# A nanobody against ribosomal protein bS16, mutation by mutation

How does a binder hold a surface where charged side chains, greasy side chains and exposed backbone sit next to one another? Each asks for a different partner, and any polar group that gives up water needs something in return. That is the problem on our target, bS16, a protein of the bacterial small ribosomal subunit.

The target sequence: MSVKIRLKRMGMKKKPFYRVVVADERSPRDGRFIEEIGYYDPMTEPATVKIDVESAKQWLKNGAQPTDTARVLLKKSGVIEG

The starting nanobody: QLQLVESGGGLVQAGGSLRLSCTASGSISRMGWFRQGPGKEREFVASIQWSDGSTYYADSVKGRFTISRDNAKNTLYLQMNSLKSEDTAVYYCAAKARVPGEVSRRHWGKGTRVTVSS

Predicted starting complex, target first:
């Protein structure tokens, strides 16, 4: 199973809010997902990033591939180095 | 604190069936099953989104296993059919609590052992 860690956009047109989700690579980016492991709220000051570190690390060990945008959030949260 | 109580594991012959149950004490956003075979990493089996009943399966169990829920009893099920020796593992119930405005950590049951003999 090819699995991605990616952002799913939520919220209203002018009030973006993102869930960080684990999903099958074949699923549409805004579709169904296997697990929600965090969120990103760019509307707070400073922007809010919350990640379930244990779950994120487990999925990475199991071969999940983060998108570039998800990778940034995982780095900010200390799940991955950089 | 979210508590998870599993049952239904046991010894079964290949080709057989088994049903696992897990009852949660609290408000759930998502529940699922993971398993850990001898000498292996814990791996995803199946999950269900509590609000809309959407399900996901690992490719290795798709078509053979069915995850379901009973909202009234706050209970998760895993129907395992056409069992194979490689399905031998400790099966863990996992859940994320519904907590507004937060990402809850994954909570784990103690696990229930499934052994598939040939």
């Amino acid at each position: 199973m090819s699995v991605k860690i990616r952002l799913k956009r939520m919220g209203m047109k002018k009030k973006p809010f993102y869930r960080v989700v684990v999903a099958d690579e074949r699923s549409p980016r805004d579709g169904r997902f296997i697990e929600e492991i965090g969120y990103y709220d760019p509307m707070t000051e400073p922007a809010t990033v919350k990640i379930d570190v244990e779950s994120a690390k487990q999925w990475l060990k199991n071969g999940a591939q983060p998108t570039d945008t998800a990778r940034v959030l995982l780095k900010k949260s200390g799940v991955i180095e950089g | 604190q979210l508590q998870l109580v599993e049952s239904g594991g046991g010894l079964v012959q290949a080709g057989g069936s088994l049903r696992l149950s897990c009852t949660a004490s609290g408000s759930i956003s998502r529940m699922g099953w993971f398993r850990q075979g001898p000498g292996k990493e814990r791996e995803f089996v199946a999950s269900i989104q509590w609000s809309d009943g959407s399900t996901y399966y690992a490719d290795s169990v798709k078509g053979r296993f069915t995850i379901s829920r009973d909202n009234a009893k706050n209970t998760l099920y895993l129907q395992m059919n056409s069992l194979k020796s490689e399905d031998t593992a400790v099966y863990y119930c996992a859940a994320k609590a519904r907590v507004p405005g937060e990402v809850s950590r994954r909570h784990w049951g103690k696990g229930t052992r499934v052994t598939v003999s040939s």

Every structure and outcome here is computed, and none is measured in an experiment. Residues are numbered sequentially along each chain, with no antibody numbering scheme.

At the start, the binder's Arg30, Phe44, Ser47 and Tyr56 gather around target Ile34. From CDR3, the third binding loop, Lys96 and Arg106 reach target Glu35, while Val103 lies against the target strand from Ile37 to Tyr39. Each trial modifies the best design so far, which we call the current lead.

## Trial 1: K96Y+G101I

For K96Y+G101I, predicted binding to the target is far lower. Binder Lys96 forms salt bridges with target Glu35 and Asp52 and a hydrogen bond to the Glu36 backbone, while binder Gly101 only grazes target Tyr39. The variant cannot be placed reliably on the target. Lost charge is one plausible cause and a stiffer CDR3 another, and this pair cannot separate them.

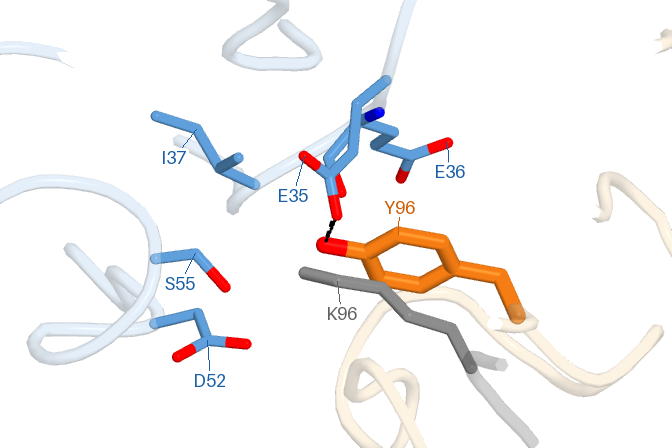
K96Y is shown with the old side chain in gray, the new one in orange, and target Glu35, Glu36, Ile37, Asp52 and Ser55 in blue. The close-ups each come from a single predicted structure, whose polar contacts are dashed; the text follows the consensus of the predictions, so the two can differ.

## Trial 2: K96I

Once K96I is made, the modelled interaction is undermined. Isoleucine offers hydrocarbon, as the stem of lysine does, but no charged tip for target Glu35 and Asp52. No dependable binding geometry emerges, which suggests that packing alone cannot replace those salt bridges.

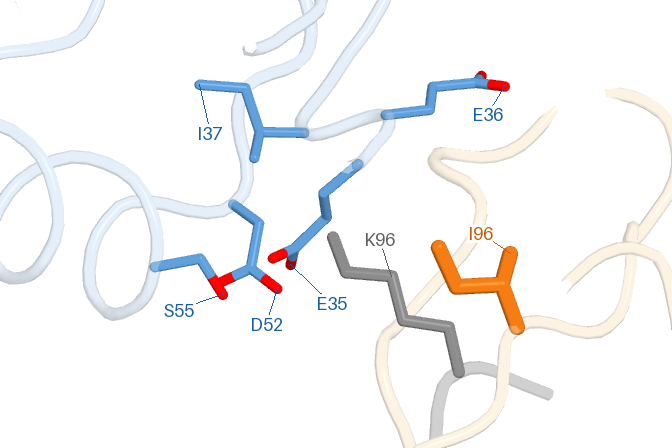
K96I is shown beside target Glu35, Glu36, Ile37, Asp52 and Ser55.

## Trial 3: Y56N

The predicted affinity with Y56N roughly equals that of the current lead. Binder Tyr56, at the far end of CDR2, rests against target Arg32, Phe33 and Ile34 and hydrogen bonds to the Phe33 backbone. Asparagine keeps that bond and the Ile34 contact, so the ring appears dispensable here. With nothing gained, we keep tyrosine.

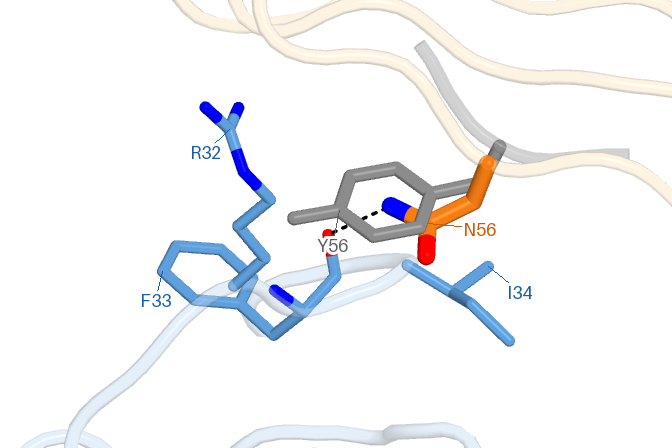
Y56N is shown with target Arg32, Phe33 and Ile34.

## Trial 4: K96R

With K96R, computed binding improves over the current lead. Arginine keeps the salt bridges to target Glu35 and Asp52, and hydrogen bonds to Ser55 in place of the Glu36 backbone. Its broad guanidinium group probably spans the acids more comfortably than lysine's compact tip.

Nearby, binder Val103 shifts its packing from target Tyr39 to Glu36, and binder Arg30 loses its bond to the target Phe33 backbone. We carry K96R forward.

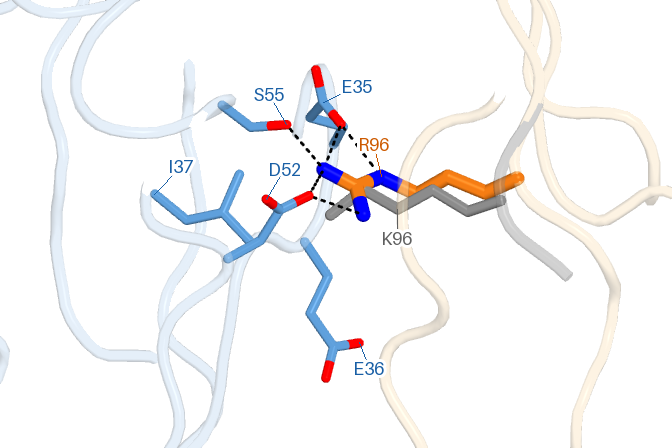
K96R is shown among target Glu35, Glu36, Ile37, Asp52 and Ser55.

## Trial 5: S54R+S104R

When we come to S54R+S104R, predicted binding stays put. In CDR2, binder Ser54 hardly reaches target Arg32. Arginine there packs against it but brings like charges together, and these effects may cancel. Binder position 104 only skims target Asp52 with either side chain. Neither mutation is kept.

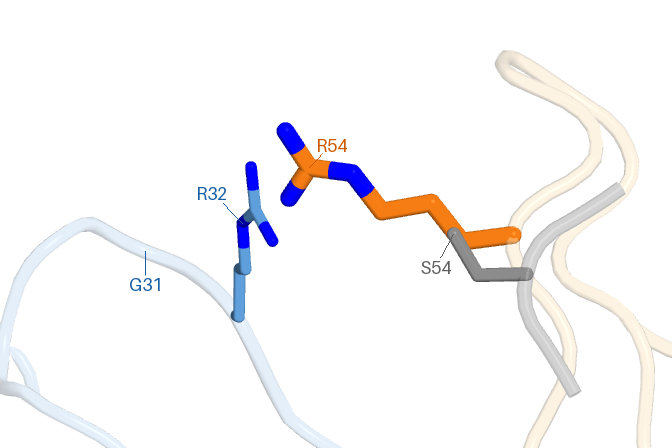
S54R is shown next to target Gly31 and Arg32.

## Trial 6: R96Y

For R96Y, expected binding is much lower. Binder Arg96 ties together target Glu35, Asp52 and Ser55, and with tyrosine the complex has no trustworthy arrangement. A hydroxyl can donate a hydrogen bond, but a rigid, neutral ring seems a poor substitute for a flexible cation.

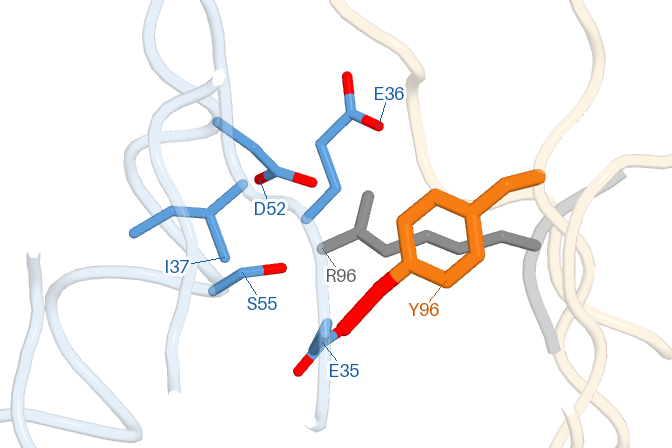
R96Y is shown with target Glu35, Glu36, Ile37, Asp52 and Ser55.

## Trial 7: R30L+R96D

Once R30L+R96D is made, the predicted interaction is severely undermined. In CDR1, binder Arg30 hydrogen bonds to the target Ile34 backbone and leans on Glu35, and a leucine side chain cannot make that bond. Aspartate at binder position 96 would face the like charges of target Glu35 and Asp52. Repulsion is a reasonable suspect, but the variant's placement is uncertain and the mutations arrive together.

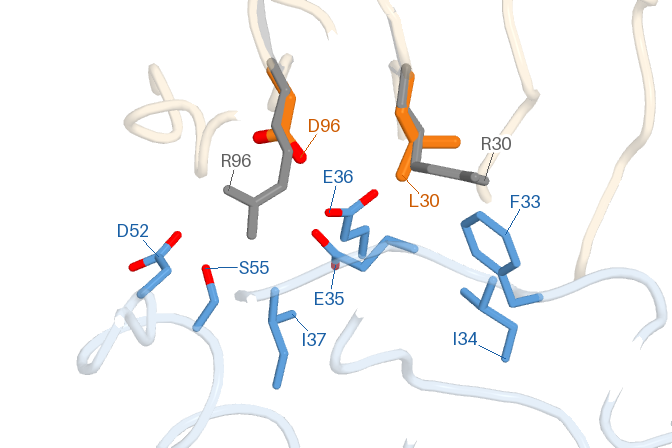
R30L+R96D is laid onto the earlier design's pose, with target Phe33, Ile34, Glu35, Glu36, Ile37, Asp52 and Ser55.

## Trial 8: R105Y

The computed affinity with R105Y trails far behind that of the current lead. Binder Arg105, in CDR3, makes only glancing contact with target Asp52, yet the tyrosine variant finds no convincing fit. The contacts do not explain this, although longer-range attraction or loop shape could be involved.

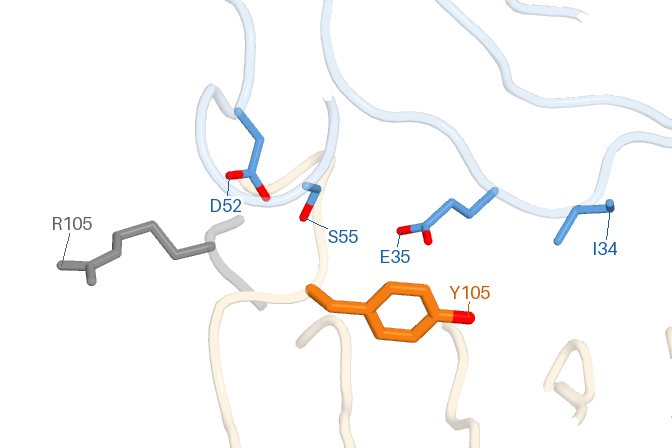
R105Y is laid onto the earlier design's pose, near target Ile34, Glu35, Asp52 and Ser55.

## Trial 9: R96M

With R96M, modelled binding deteriorates sharply. Methionine is long and flexible like arginine, but it cannot form salt bridges with target Glu35 and Asp52, and the binder's position becomes uncertain. Reach without charge appears insufficient.

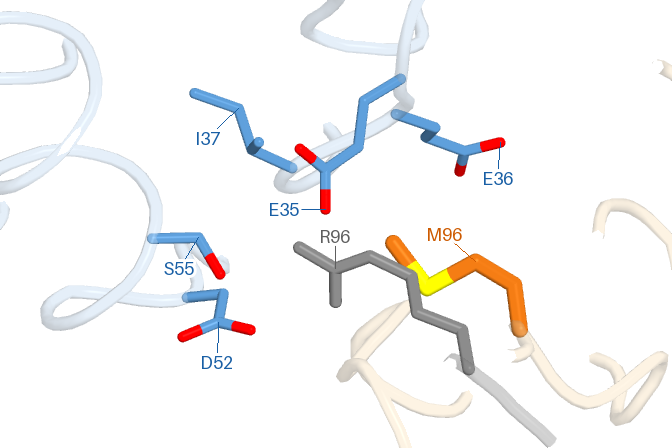
R96M is shown beside target Glu35, Glu36, Ile37, Asp52 and Ser55.

## Trial 10: R106L

What happens with R106L is that predicted binding goes down. Binder Arg106 forms a salt bridge with target Glu35 and hydrogen bonds to Ser55 and Gln58 on the helix. Leucine gives these up and makes only a backbone hydrogen bond to target Asp52. Binder Arg96 and Gly101 gain bonds to target Glu36 and Tyr39 respectively, apparently too little to compensate.

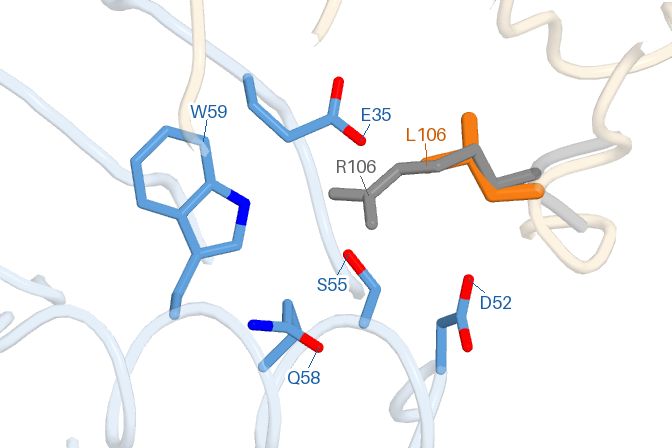
R106L is shown with target Glu35, Asp52, Ser55, Gln58 and Trp59.

## Trial 11: S47R+S54E

For S47R+S54E, predicted binding is higher. In the current lead, both of these CDR2 serines scarcely meet the target. Binder Arg47 now hydrogen bonds to the backbone of target Phe33 and Ile34, and binder Glu54 forms a salt bridge with target Arg32.

The longer side chains seem to outweigh some losses, including the bond from binder Tyr56 to target Phe33. We cannot credit either mutation alone, and both go forward.

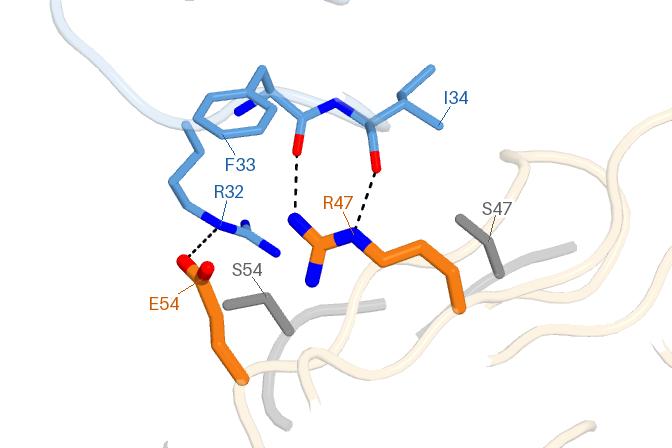
S47R+S54E is shown alongside target Arg32, Phe33 and Ile34.

## Trial 12: R105F

Once R105F is made, the computed interaction is weakened. Where binder Arg105 brushes target Asp52, phenylalanine lies against Glu35 and bonds to it through its own backbone. The interface rearranges: binder Arg30 and Arg96 gain salt bridges to target Glu36, but binder Phe44 leaves target Trp59 and binder Arg47 loses its bond to target Ile34. The new contacts may come at the expense of better ones.

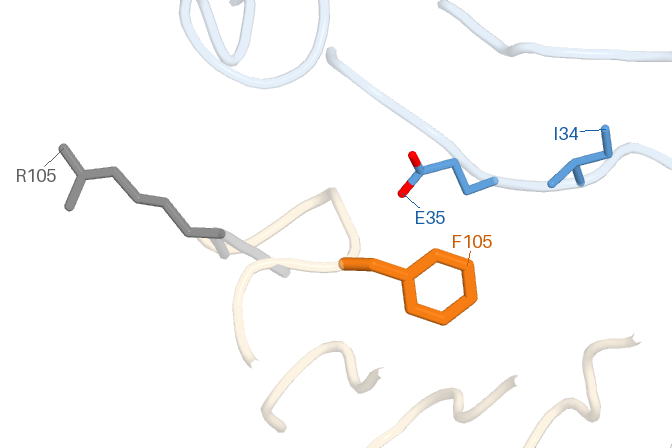
R105F is shown with the old binder laid onto the new pose, near target Ile34 and Glu35.

## Trial 13: R96L

The expected affinity with R96L falls far short of the current lead's. Leucine can reproduce neither the salt bridges to target Glu35 and Asp52 nor the bond to Ser55, and no reliable complex results. It would presumably crowd those acids without balancing their charge.

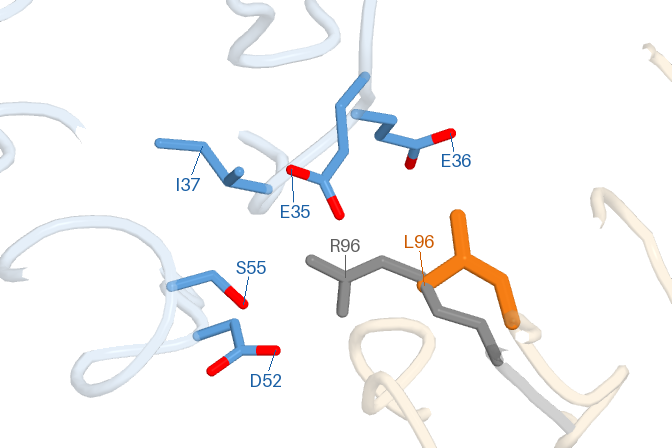
R96L is shown among target Glu35, Glu36, Ile37, Asp52 and Ser55.

## Trial 14: Y56K

With Y56K, predicted binding deteriorates greatly. Binder Tyr56 covers target Arg32, Phe33 and Ile34, whereas the lysine variant has no well-defined placement. Since asparagine is tolerated in an earlier background, losing the ring is probably not the whole cause. A positive charge near target Arg32 may be the trouble.

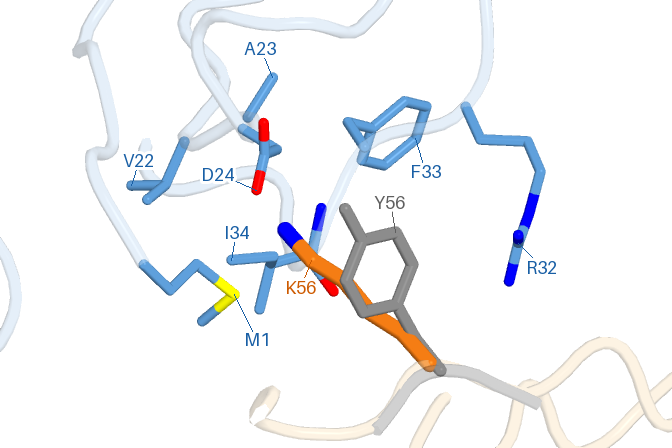
Y56K is laid onto the earlier design's pose, with target Met1, Val22, Ala23, Asp24, Arg32, Phe33 and Ile34.

## Trial 15: R47I

After R47I, modelled binding stays about where it is. Isoleucine loses arginine's bonds to the target Phe33 and Ile34 backbone and only grazes Ile34 and Glu35. Other residues may compensate: binder Arg30 bonds to the target Ile34 backbone, binder Phe34 meets target Gln58, and the backbone of binder Phe44 bonds to target Asn62. Arg47 stays in the current lead, though it looks replaceable.

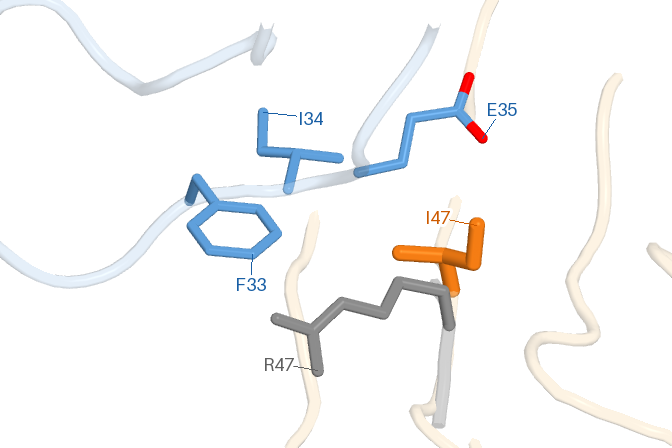
R47I is shown beside target Phe33, Ile34 and Glu35.

## Trial 16: R30I

For R30I, predicted binding is far higher. By now binder Arg30 merely rests against target Glu35, with no salt bridge or hydrogen bond, and isoleucine makes only faint contact with Ile34 and Glu35. The contacts do not account for so large a gain. Perhaps a compact, neutral residue relieves crowding among the binder's arginines, or helps shape CDR1. We keep R30I.

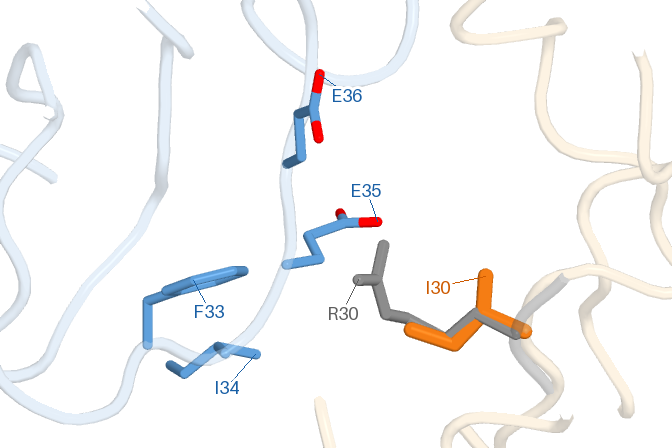
R30I is shown with target Phe33, Ile34, Glu35 and Glu36.

## R30I+S47R+S54E+K96R

The best design overall combines these four mutations, and its predicted binding is far better than the start's, with a confidently modelled interface.

Its sequence: QLQLVESGGGLVQAGGSLRLSCTASGSISIMGWFRQGPGKEREFVARIQWSDGETYYADSVKGRFTISRDNAKNTLYLQMNSLKSEDTAVYYCAARARVPGEVSRRHWGKGTRVTVSS

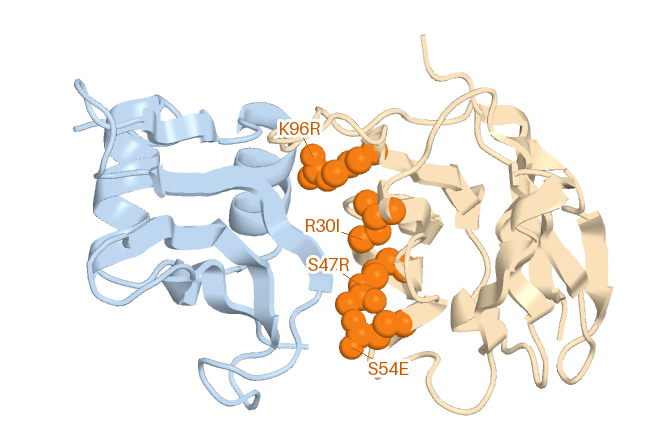
The whole final complex shows the target in pale blue and the binder in pale orange, with side chains that differ from the start as orange spheres.

So what does this target want? Above all, the predictions favor positive side chains facing its Glu35, Asp52 and Ser55. Binder position 96 does best with arginine, then lysine, and position 106 prefers arginine to leucine. Arginine also beats aromatic rings at binder position 105, despite little direct contact.

Along target Arg32 to Ile34, the predictions favor binder Glu54 together with Arg47, offering an opposite charge and backbone hydrogen bonds, although isoleucine serves about as well at 47 while Arg30 is present. Binder position 56 accepts neutral tyrosine or asparagine, and position 30 prefers isoleucine to arginine in the final background. Binder Phe44 and Val103 supply nonpolar packing, though neither is varied here.

The changes to avoid, on these predictions, are uncharged residues at binder position 96, leucine at 106, aromatic rings at 105 and lysine at 56. Positive charge is favored around the target's acidic patch, while the stretch beside its Arg32 is better met by neutral or acidic side chains at binder positions 54 and 56.